Biochemist: The target is a DUF7330 domain-containing protein from Moniliophthora roreri, possibly just one domain of it: MQTITKLKDRVKSWRRGSVSQTSVTRASNKASTKTNHVRLHRETGDIKEEFCIDPSREDIRLLAEGHEDSEGDRPKNLDIKAKDGNVELSVDLFLYSSFATPPIVMDVQSEKGSVSMELDAPNTLMSAALTLNIHALKEVKLKVPNHRAGLLKVSAGEVVVKGSLEKNISIISEYEGKRKYLIGDWCEGQRLDVYNIQVQEGNVNIQFIDEHGHAGGGVLIVV

The starting design is an 83-residue minibinder: SMKEMAKQFKNMSDEQIMQLLMAMMMLYDMKMNLFAQMDKILDESGDSNLTKEAYEEIMKLVRQERVVDTMRDFGYAILDAND

The two are predicted to dock like this:
């Protein structure tokens, strides 16, 4: 009797890792100036910005010259940090050429707040290594590109999967609050997008980017 | 639904409930083993540099893990029906 109750409690405690769903928020239209590298560090106040990043634009000379087992990181395509405030970003990646693109590295951090980010990337970026690192104290809300495969690594309280991503996510590792997921459909020749998300005190909310900014306009969806 | 099918297992004896709980513990161990295997494949290939062979192996393991989750969910439904 007491042994059965103890086992029931143990088995039921494993149930808390379940995925849950919440409502969807529409994305706004973006104003854009194309750049290959953005750095914005702010000691006080929130960051709310929209960026268009074109990895094919030139600083390849800066990345490649003299590089051999370099101690420094490659220049980041996006480097956003708020110390006291929240970060709200909308980022579009553009690529007009499928030739060898340098690794795309994006870092987003809020030391004391939350991060909310929408990232869109075209299928033409399939051969590029894409890495997004997010660190927040309170919460992360992330919208990821539709029709791209990715490896999602999360250290957080709960991971809440929303919308159509629920039907295209597979848990592949769960160990002591660290979880790995495969998201989207991978095809041969594609590099997996890598999302590294760390939240110290809160949850992660993840979904595919909602095309509502274009949904009312009949935007063409790639099949 | 899974809840409707689980109602066929109402009024299980203590021995039957013990057997169910032991089976669910075995499912948990299977799941952790599948995760370890997938994690090893990812570590060996690098996070973004999957080969087709590595991806296909991972997806076979994912499909097995989904079966384990389905059995676990059914086990929970049976436990709920016997509360």
């Amino acid at each position: 009797m007491q042994t059965i109750t103890k086992l029931k409690d143990r088995v039921k405690s494993w149930r808390r890792g379940s995925v849950s769903q919440t409502s969807v928020t529409r994305a706004s239209n973006k104003a854009s100036t194309k750049t290959n590298h953005v750095r914005l560090h702010r000691e006080t106040g929130d960051i709310k910005e929209e960026f268009c990043i074109d990895p094919s634009r030139e600083d390849i000379r800066l990345l490649a010259e003299g590089h051999e087992d370099s101690e420094g990181d490659r220049p980041k395509n996006l480097d956003i940090k708020a110390k006291d405030g929240n970060v709200e970003l909308s980022v579009d990646l553009f690529l007009y050429s499928s030739f060898a693109t340098p690794p795309i590295v994006m870092d987003v951090q809020s030391e004391k707040g939350s991060v909310s980010m929408e990232l869109d990337a075209p299928n033409t970026l399939m051969s590029a290594a894409l890495t997004l690192n997010i660190h927040a104290l309170k919460e992360v809300k992330l919208k990821v590109p539709n029709h791209r495969a990715g490896l999602l690594k999360v250290s957080a309280g709960e991971v809440v999967v929303k919308g159509s991503l629920e039907k295209n996510i597979s848990i592949i590792s769960e160990y002591e609050g660290k979880r790995k997921y495969l998201i989207g459909d991978w095809c041969e020749g594609q590099r997996l997008d890598v999302y590294n998300i760390q939240v110290q005190e809160g949850n992660v909310n993840i979904q595919f980017i909602d095309e509502h900014g274009h949904a009312g306009g009949g935007v063409l969806i790639v099949v | 639904s899974m809840k409707e099918m689980a109602k066929q297992f109402k009024n299980m004896s203590d021995e039957q409930i013990m057997q169910l709980l032991m089976a669910m513990m075995m499912l948990y161990d299977m799941k952790m083993n599948l995760f370890a295997q997938m994690d090893k494949i990812l570590d060996e290939s690098g996070d973004s540099n999957l080969t087709k062979e590595a991806y296909e192996e991972i997806m076979k393991l994912v499909r097995q893990e989904r079966v384990v989750d389905t059995m676990r969910d059914f086990g929970y439904a049976i436990l709920d029906a016997n509360d």

Where does it sit?

Structural biologist: Its second and third helices span two parts of the target. One is the N-terminal helix, with I4, L7, V11 and W14. The other is a strand region around I171 and I172, with nearby loops carrying W186, R191 and L192. The structures and binding effects, however plausible, are all computed rather than measured.

Biochemist: Each swap goes into the incumbent, the best binder so far. Take Y28L, in helix 2, where the tyrosine lies against the target's W14. Is it predicted to weaken or strengthen the association?

Structural biologist: Weaken it. The mutant has no dependable pose, so I can't describe its contacts. Leucine is greasy but may lack the reach and broad face that tyrosine offers an indole ring.

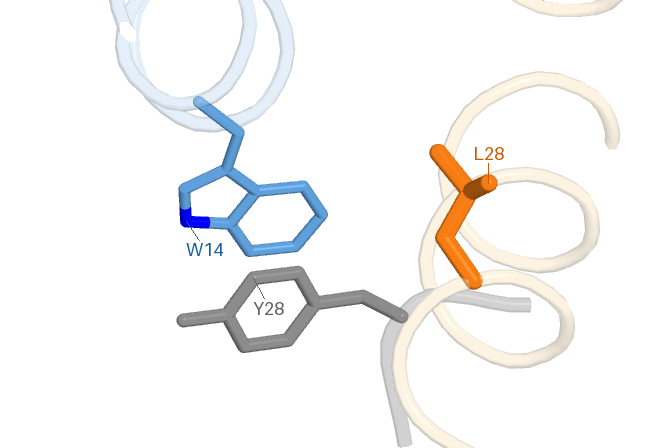
Y28L overlaid on the starting pose beside target W14, with the old side chain gray, the new one orange and target residues blue. Dashes in these pictures mark polar contacts in a single prediction; the description keeps to bonds found in a majority of the models.

Biochemist: I'm deciding whether to order L50E. That leucine, in the loop between helices 2 and 3, nestles against target W186 and L192. Should the mutant bind better or worse?

Structural biologist: Worse; predicted binding drops, and its placement is uncertain. Leucine presumably fits this nonpolar patch closely, whereas glutamate changes the shape and brings a charge that is costly to bury.

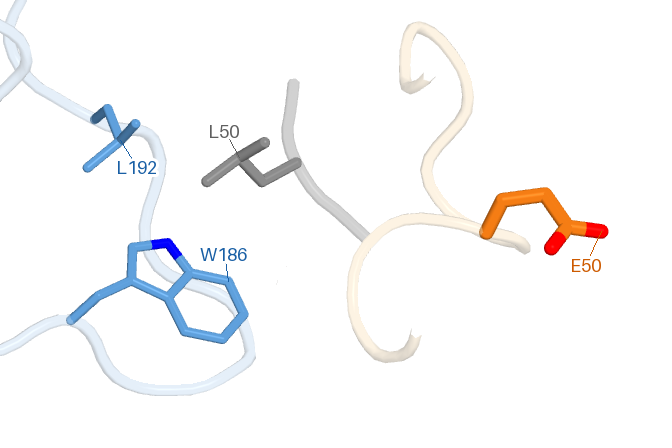
L50E overlaid on the starting pose, with target W186 and L192.

Biochemist: Back to the tyrosine on target W14. Is Y28R an upgrade?

Structural biologist: No, a predicted downgrade, with no convincing pose. Arginine can stack on tryptophan, but it does not substitute here. Together with the leucine result, that suggests a preference for an aromatic ring.

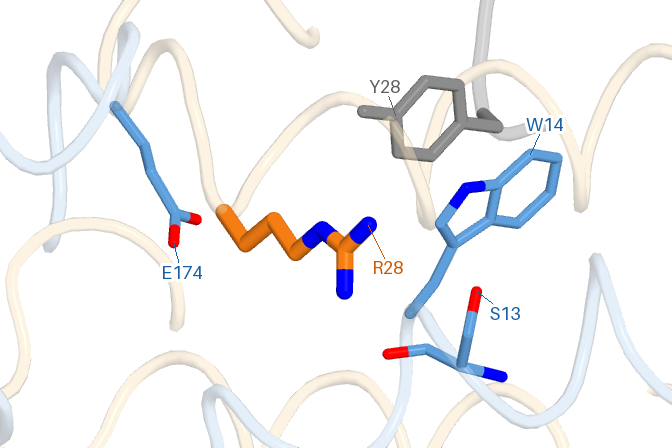
Y28R overlaid on the starting pose, with target S13, W14 and E174.

Biochemist: Y55 in helix 3 rests on target W186. Does Y55F weaken or strengthen the association?

Structural biologist: It is predicted to weaken it, leaving the binding mode unresolved. Only the hydroxyl is removed, and it has no evident hydrogen bond to the target, so the contacts don't explain this.

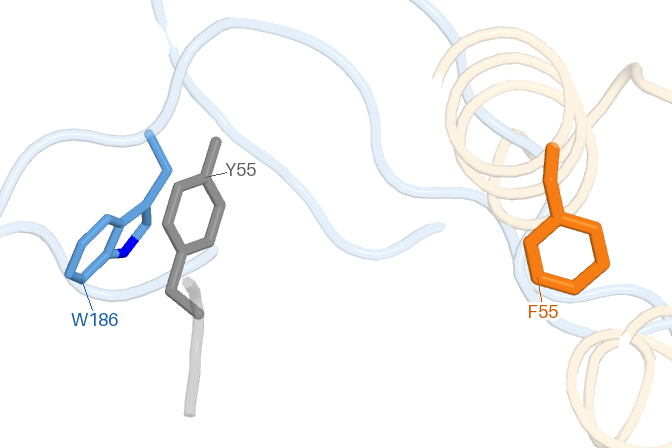
Y55F overlaid on the starting pose, with target W186.

Biochemist: Suppose I order L50I, changing the leucine on target W186 and L192 to its isomer. Better or worse?

Structural biologist: Worse, by prediction, and it can't be placed reliably. Isoleucine is similarly hydrophobic but branches next to the backbone, so shape probably matters here too.

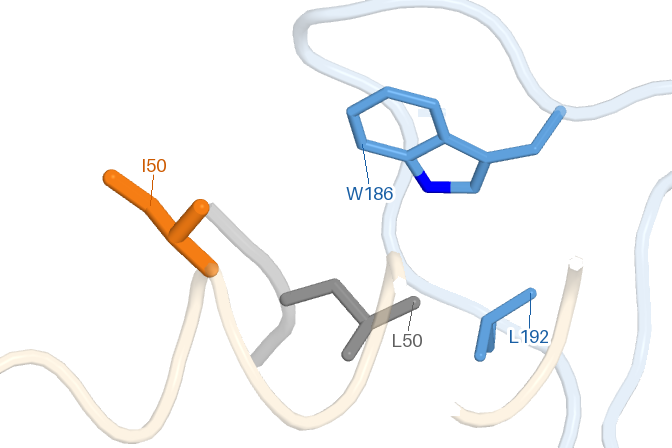
L50I overlaid on the starting pose, with target W186 and L192.

Biochemist: M18 in helix 2 covers target T3, I4 and L7. Is M18D an upgrade?

Structural biologist: No, it's a computed downgrade, without a trustworthy pose. Short, charged aspartate is likely a poor partner for that mostly nonpolar face, and it also favors helices less than methionine does.

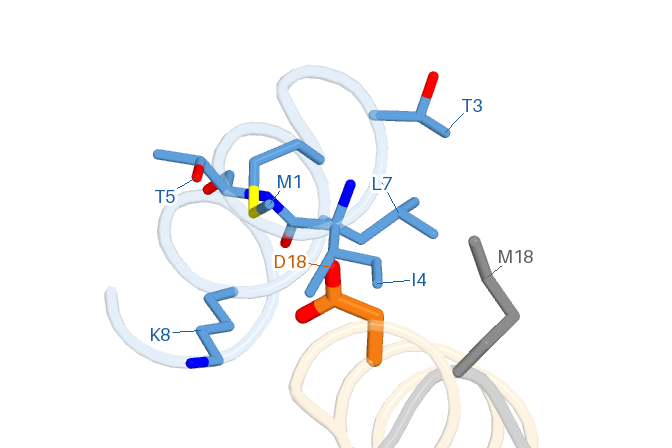
M18D overlaid on the starting pose, with target residues including T3, I4 and L7.

Biochemist: What about L50Y, putting a ring where leucine meets target W186 and L192? Weaker or stronger association?

Structural biologist: Weaker in the prediction, again with no settled pose. Charged, differently branched and larger replacements all lose, so I infer that this spot suits leucine's particular size and shape.

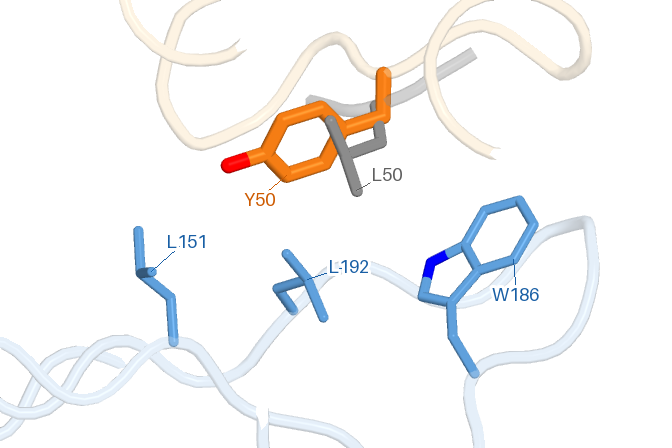
L50Y overlaid on the starting pose, with target L151, W186 and L192.

Biochemist: F35 in helix 2 lies along the target strand from I171 to E174. If I order F35Q, should I expect better or worse binding?

Structural biologist: Expect worse. No clear pose emerges, and a flexible amide probably can't replace the flat nonpolar cover that the ring gives the strand. Still, with so many different swaps unsettling it, the starting complex may simply be marginal.

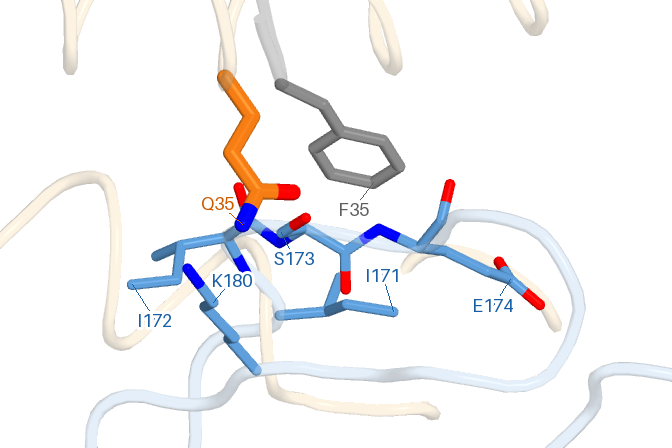
F35Q overlaid on the starting pose, with target I171 through E174 and K180.

Biochemist: E65 in helix 3 only grazes target I171. Is E65T an upgrade?

Structural biologist: Yes, a large predicted upgrade, and it becomes the incumbent. The threonine makes no lasting target contact. Elsewhere, binder M25 trades target W14 for R10, binder R72 settles against W14, and binder L42 leaves target I172. Removing a charge beside a nonpolar residue may help, but the contacts don't account for so large a gain.

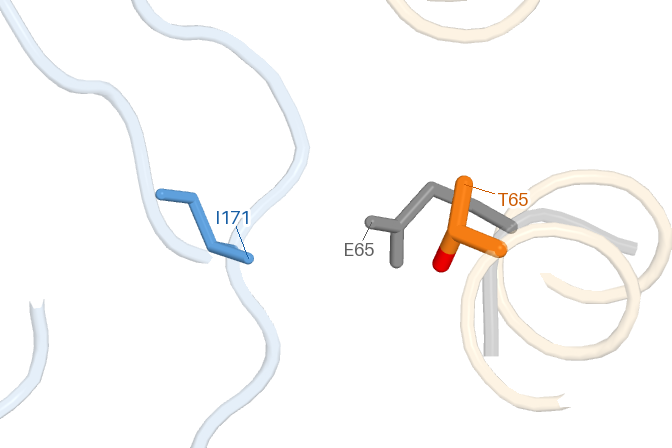
E65T, with target I171.

Biochemist: With T65 in place, consider M12L, at a loop position with no persistent target contact. Does it weaken or strengthen the association?

Structural biologist: Neither, as modelled. Binder L42 regains target I172, but the leucine at 12 stays clear of the target, which probably explains the indifference. The incumbent keeps M12.

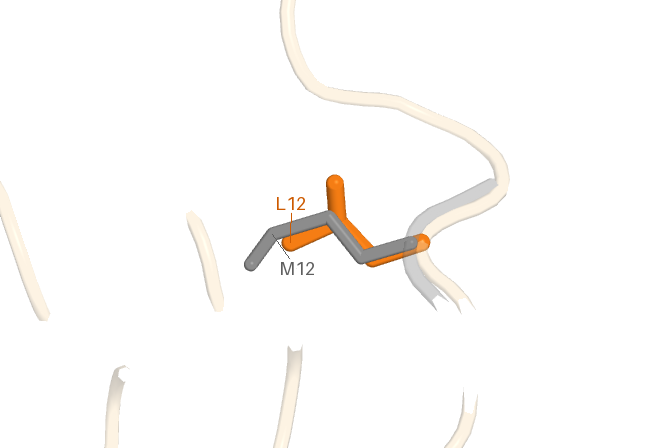
M12L, with no target residue close enough to draw.

Biochemist: Another candidate to order is N49G. This loop asparagine hydrogen-bonds to target R191. Better or worse?

Structural biologist: Far worse; predicted binding drops sharply. Glycine has no steady hold on the target, and binder L42 returning to target I172 doesn't compensate. The lost hydrogen bond may be responsible, or glycine may loosen the loop that presents binder L50. This swap can't separate the two.

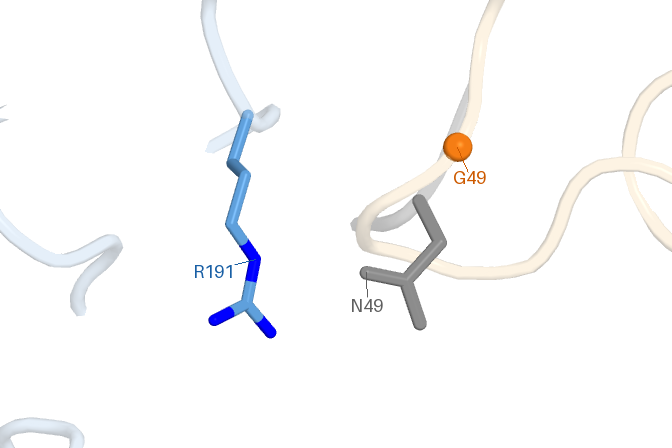
N49G, with target R191.

Biochemist: L21 in helix 2 touches target I4, L7, K8 and V11. Is L21A an upgrade?

Structural biologist: No, it's a sideways move in the prediction, so L21 stays. Alanine gives up those contacts, and binder R72 slips off target W14. Apparently a well-connected residue can be dispensable, perhaps because its neighbors hold the target helix adequately.

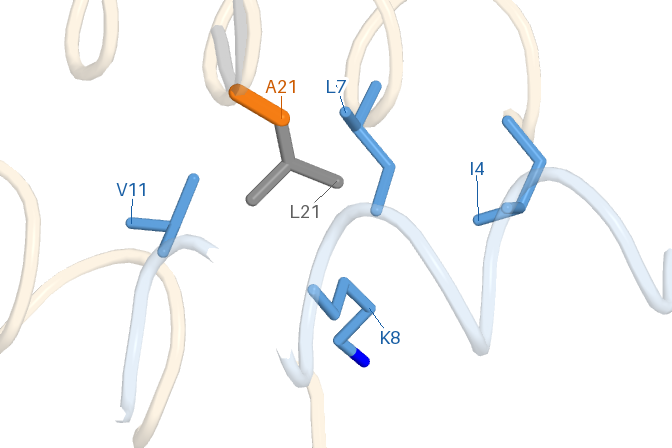
L21A, with target I4, L7, K8 and V11.

Biochemist: One turn along, M24 leans on target V11. Does M24S weaken or strengthen the association?

Structural biologist: Computed binding is about the same, and the swap isn't kept. Serine doesn't maintain the contact. Binder M18 also loses target I4, and binder L21 loses target L7 and K8. This stretch of packing seems to have some slack.

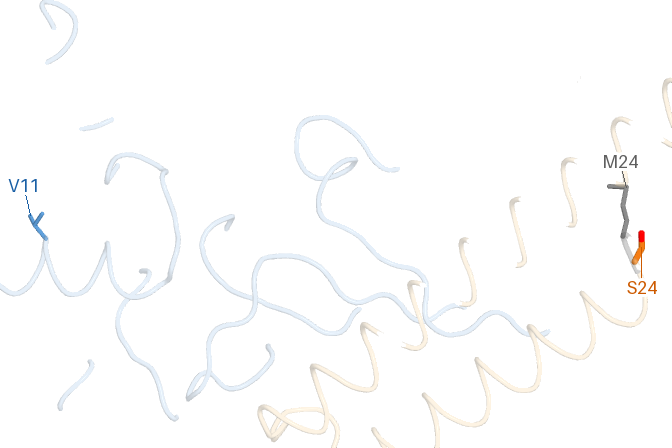
M24S, with target V11.

Biochemist: I'm weighing an order for M38K, in helix 2, where methionine sits against target I172. Does it bind better or worse than the incumbent?

Structural biologist: Better; predicted binding improves, and K38 joins T65 in the incumbent. Lysine still packs against I172 and adds hydrogen bonds to the target backbone at I171 and I172. That is the likely benefit: its hydrocarbon stem does methionine's job while its amine reaches the strand's carbonyls.

Nearby, binder F35 picks up target Y175 and binder L42 regains I172. Across the site, binder M25 loses target R10, binder R72 stops packing on target W14, and binder Y76 loses its hydrogen bond to the backbone of target R15.

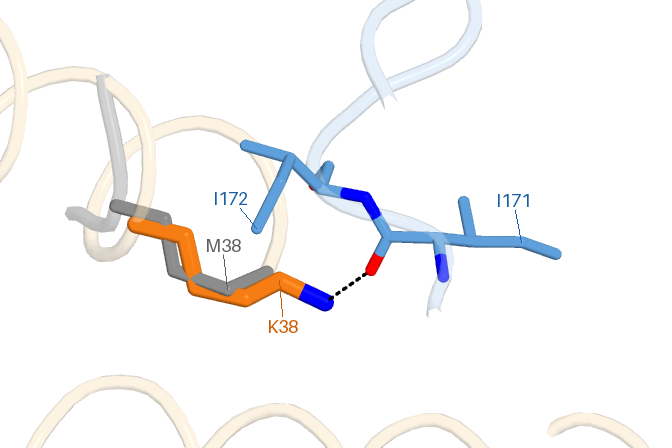
M38K, with target I171 and I172.

Biochemist: R72 in helix 3 now hydrogen-bonds to the backbone of target W14. Is R72M an upgrade?

Structural biologist: Yes, a predicted upgrade, and it is carried forward. Methionine only brushes W14, but binder Y76 recovers its hydrogen bond to the backbone of target R15. Shedding a positive charge near target R15 and R16 might also help, though that is an inference.

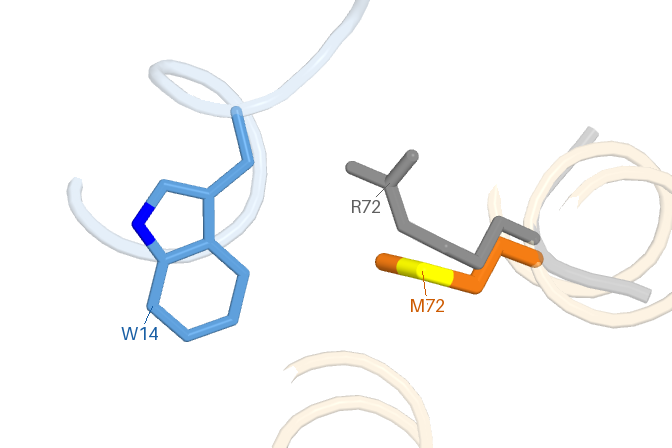
R72M, with target W14.

Biochemist: K38 packs on target I172 and bonds to the backbone there and at I171. Does K38I weaken or strengthen the association?

Structural biologist: It weakens it greatly in the prediction. Isoleucine keeps the packing but cannot make those hydrogen bonds. Binder M32, F35 and D39 all lose target Y175, and new contacts from binder D14 to target M1 and binder M18 to target T3 don't make up for it. Lysine beats both nonpolar residues here, which points to its amine.

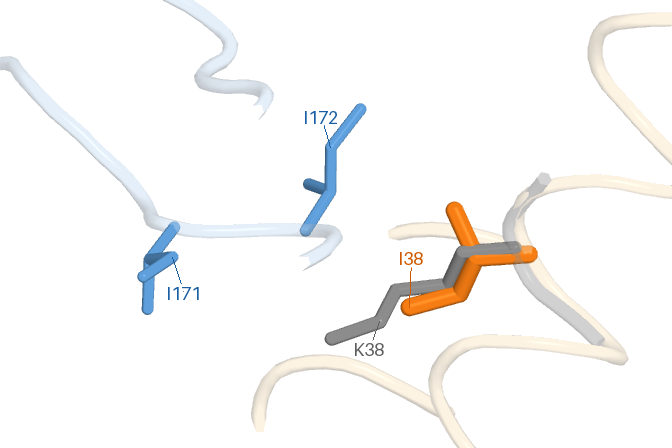
K38I, with target I171 and I172.

Biochemist: Would A81V be worth ordering? The alanine, near the end of helix 3, has no stable target contact. Better or worse?

Structural biologist: Neither; expected binding is about the same, so A81 stays. Valine doesn't engage the target either, so its extra bulk probably has nothing to act on. Binder D39 loses its hydrogen bond to target Y175, without evident cost.

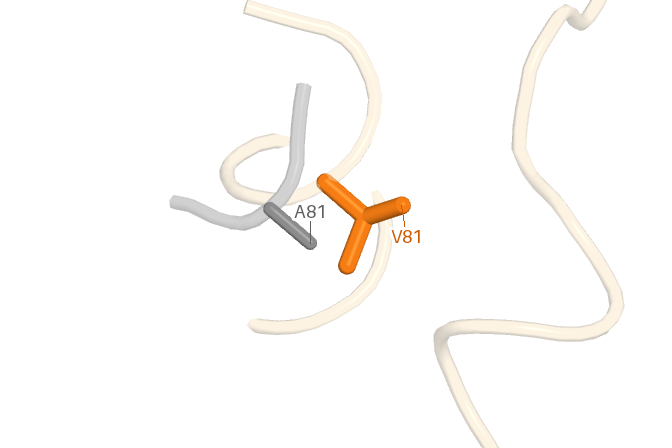
A81V, with no target residue near enough to show.

Biochemist: E15 in helix 2 also makes no sustained target contact. Is E15D an upgrade?

Structural biologist: No, the prediction is a sideways move, and E15 remains. Aspartate keeps the charge and likewise stays off the target. The bond from binder D39 to target Y175 again disappears, suggesting it contributes little alone.

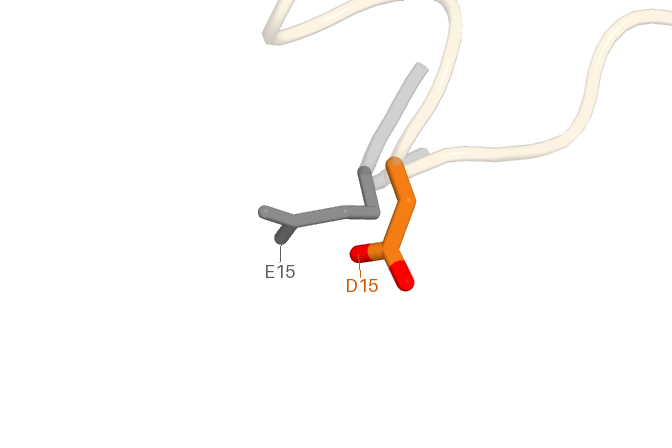
E15D, with no target residue in drawing range.

Biochemist: Which design comes out best overall?

Structural biologist: The one carrying E65T, M38K and R72M. It has a confidently modelled interface and is predicted to bind far better than the start.

Its sequence is: SMKEMAKQFKNMSDEQIMQLLMAMMMLYDMKMNLFAQKDKILDESGDSNLTKEAYEEIMKLVRQTRVVDTMMDFGYAILDAND

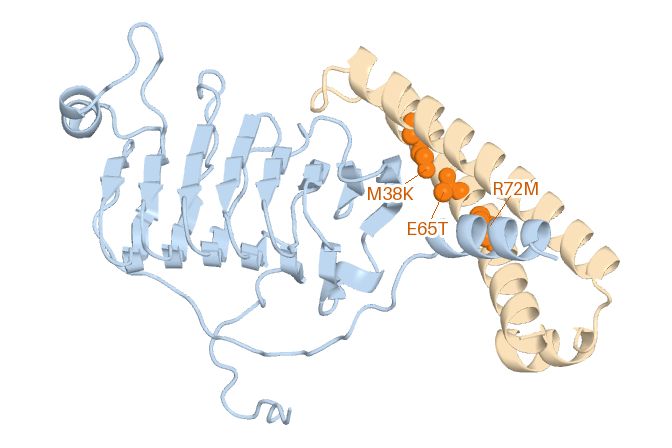
The final complex, with the target pale blue, the binder pale orange and the side chains changed from the start as orange spheres.

Biochemist: So what does this target want from a binder?

Structural biologist: Along the target strand at I171 and I172, the predictions favor a ring at binder position 35 and a lysine at 38 that both packs and donates hydrogen bonds to the backbone. In the binder loop, they favor asparagine at 49 for target R191 and leucine at 50 for target W186 and L192, supported by tyrosine at 55. Against the target's N-terminal helix, they favor an aromatic at 28 for W14 and a nonpolar side chain at 18. The preferences at 18, 28, 35, 50 and 55 are less certain in their causes, since those mutants give no reliable structure.

At the margins, threonine beats glutamate at binder position 65, and methionine beats arginine at 72. Salt bridges from binder D39, D47, D69, D80 and D83 to the target's lysines and arginines are modelled but untested. Binder positions 12, 15, 21, 24 and 81 tolerate the single swaps tried. The predictions argue against charge at 18 or 50, glycine at 49, a purely nonpolar residue at 38, and assuming that a conservative swap at 50 or 55 is harmless.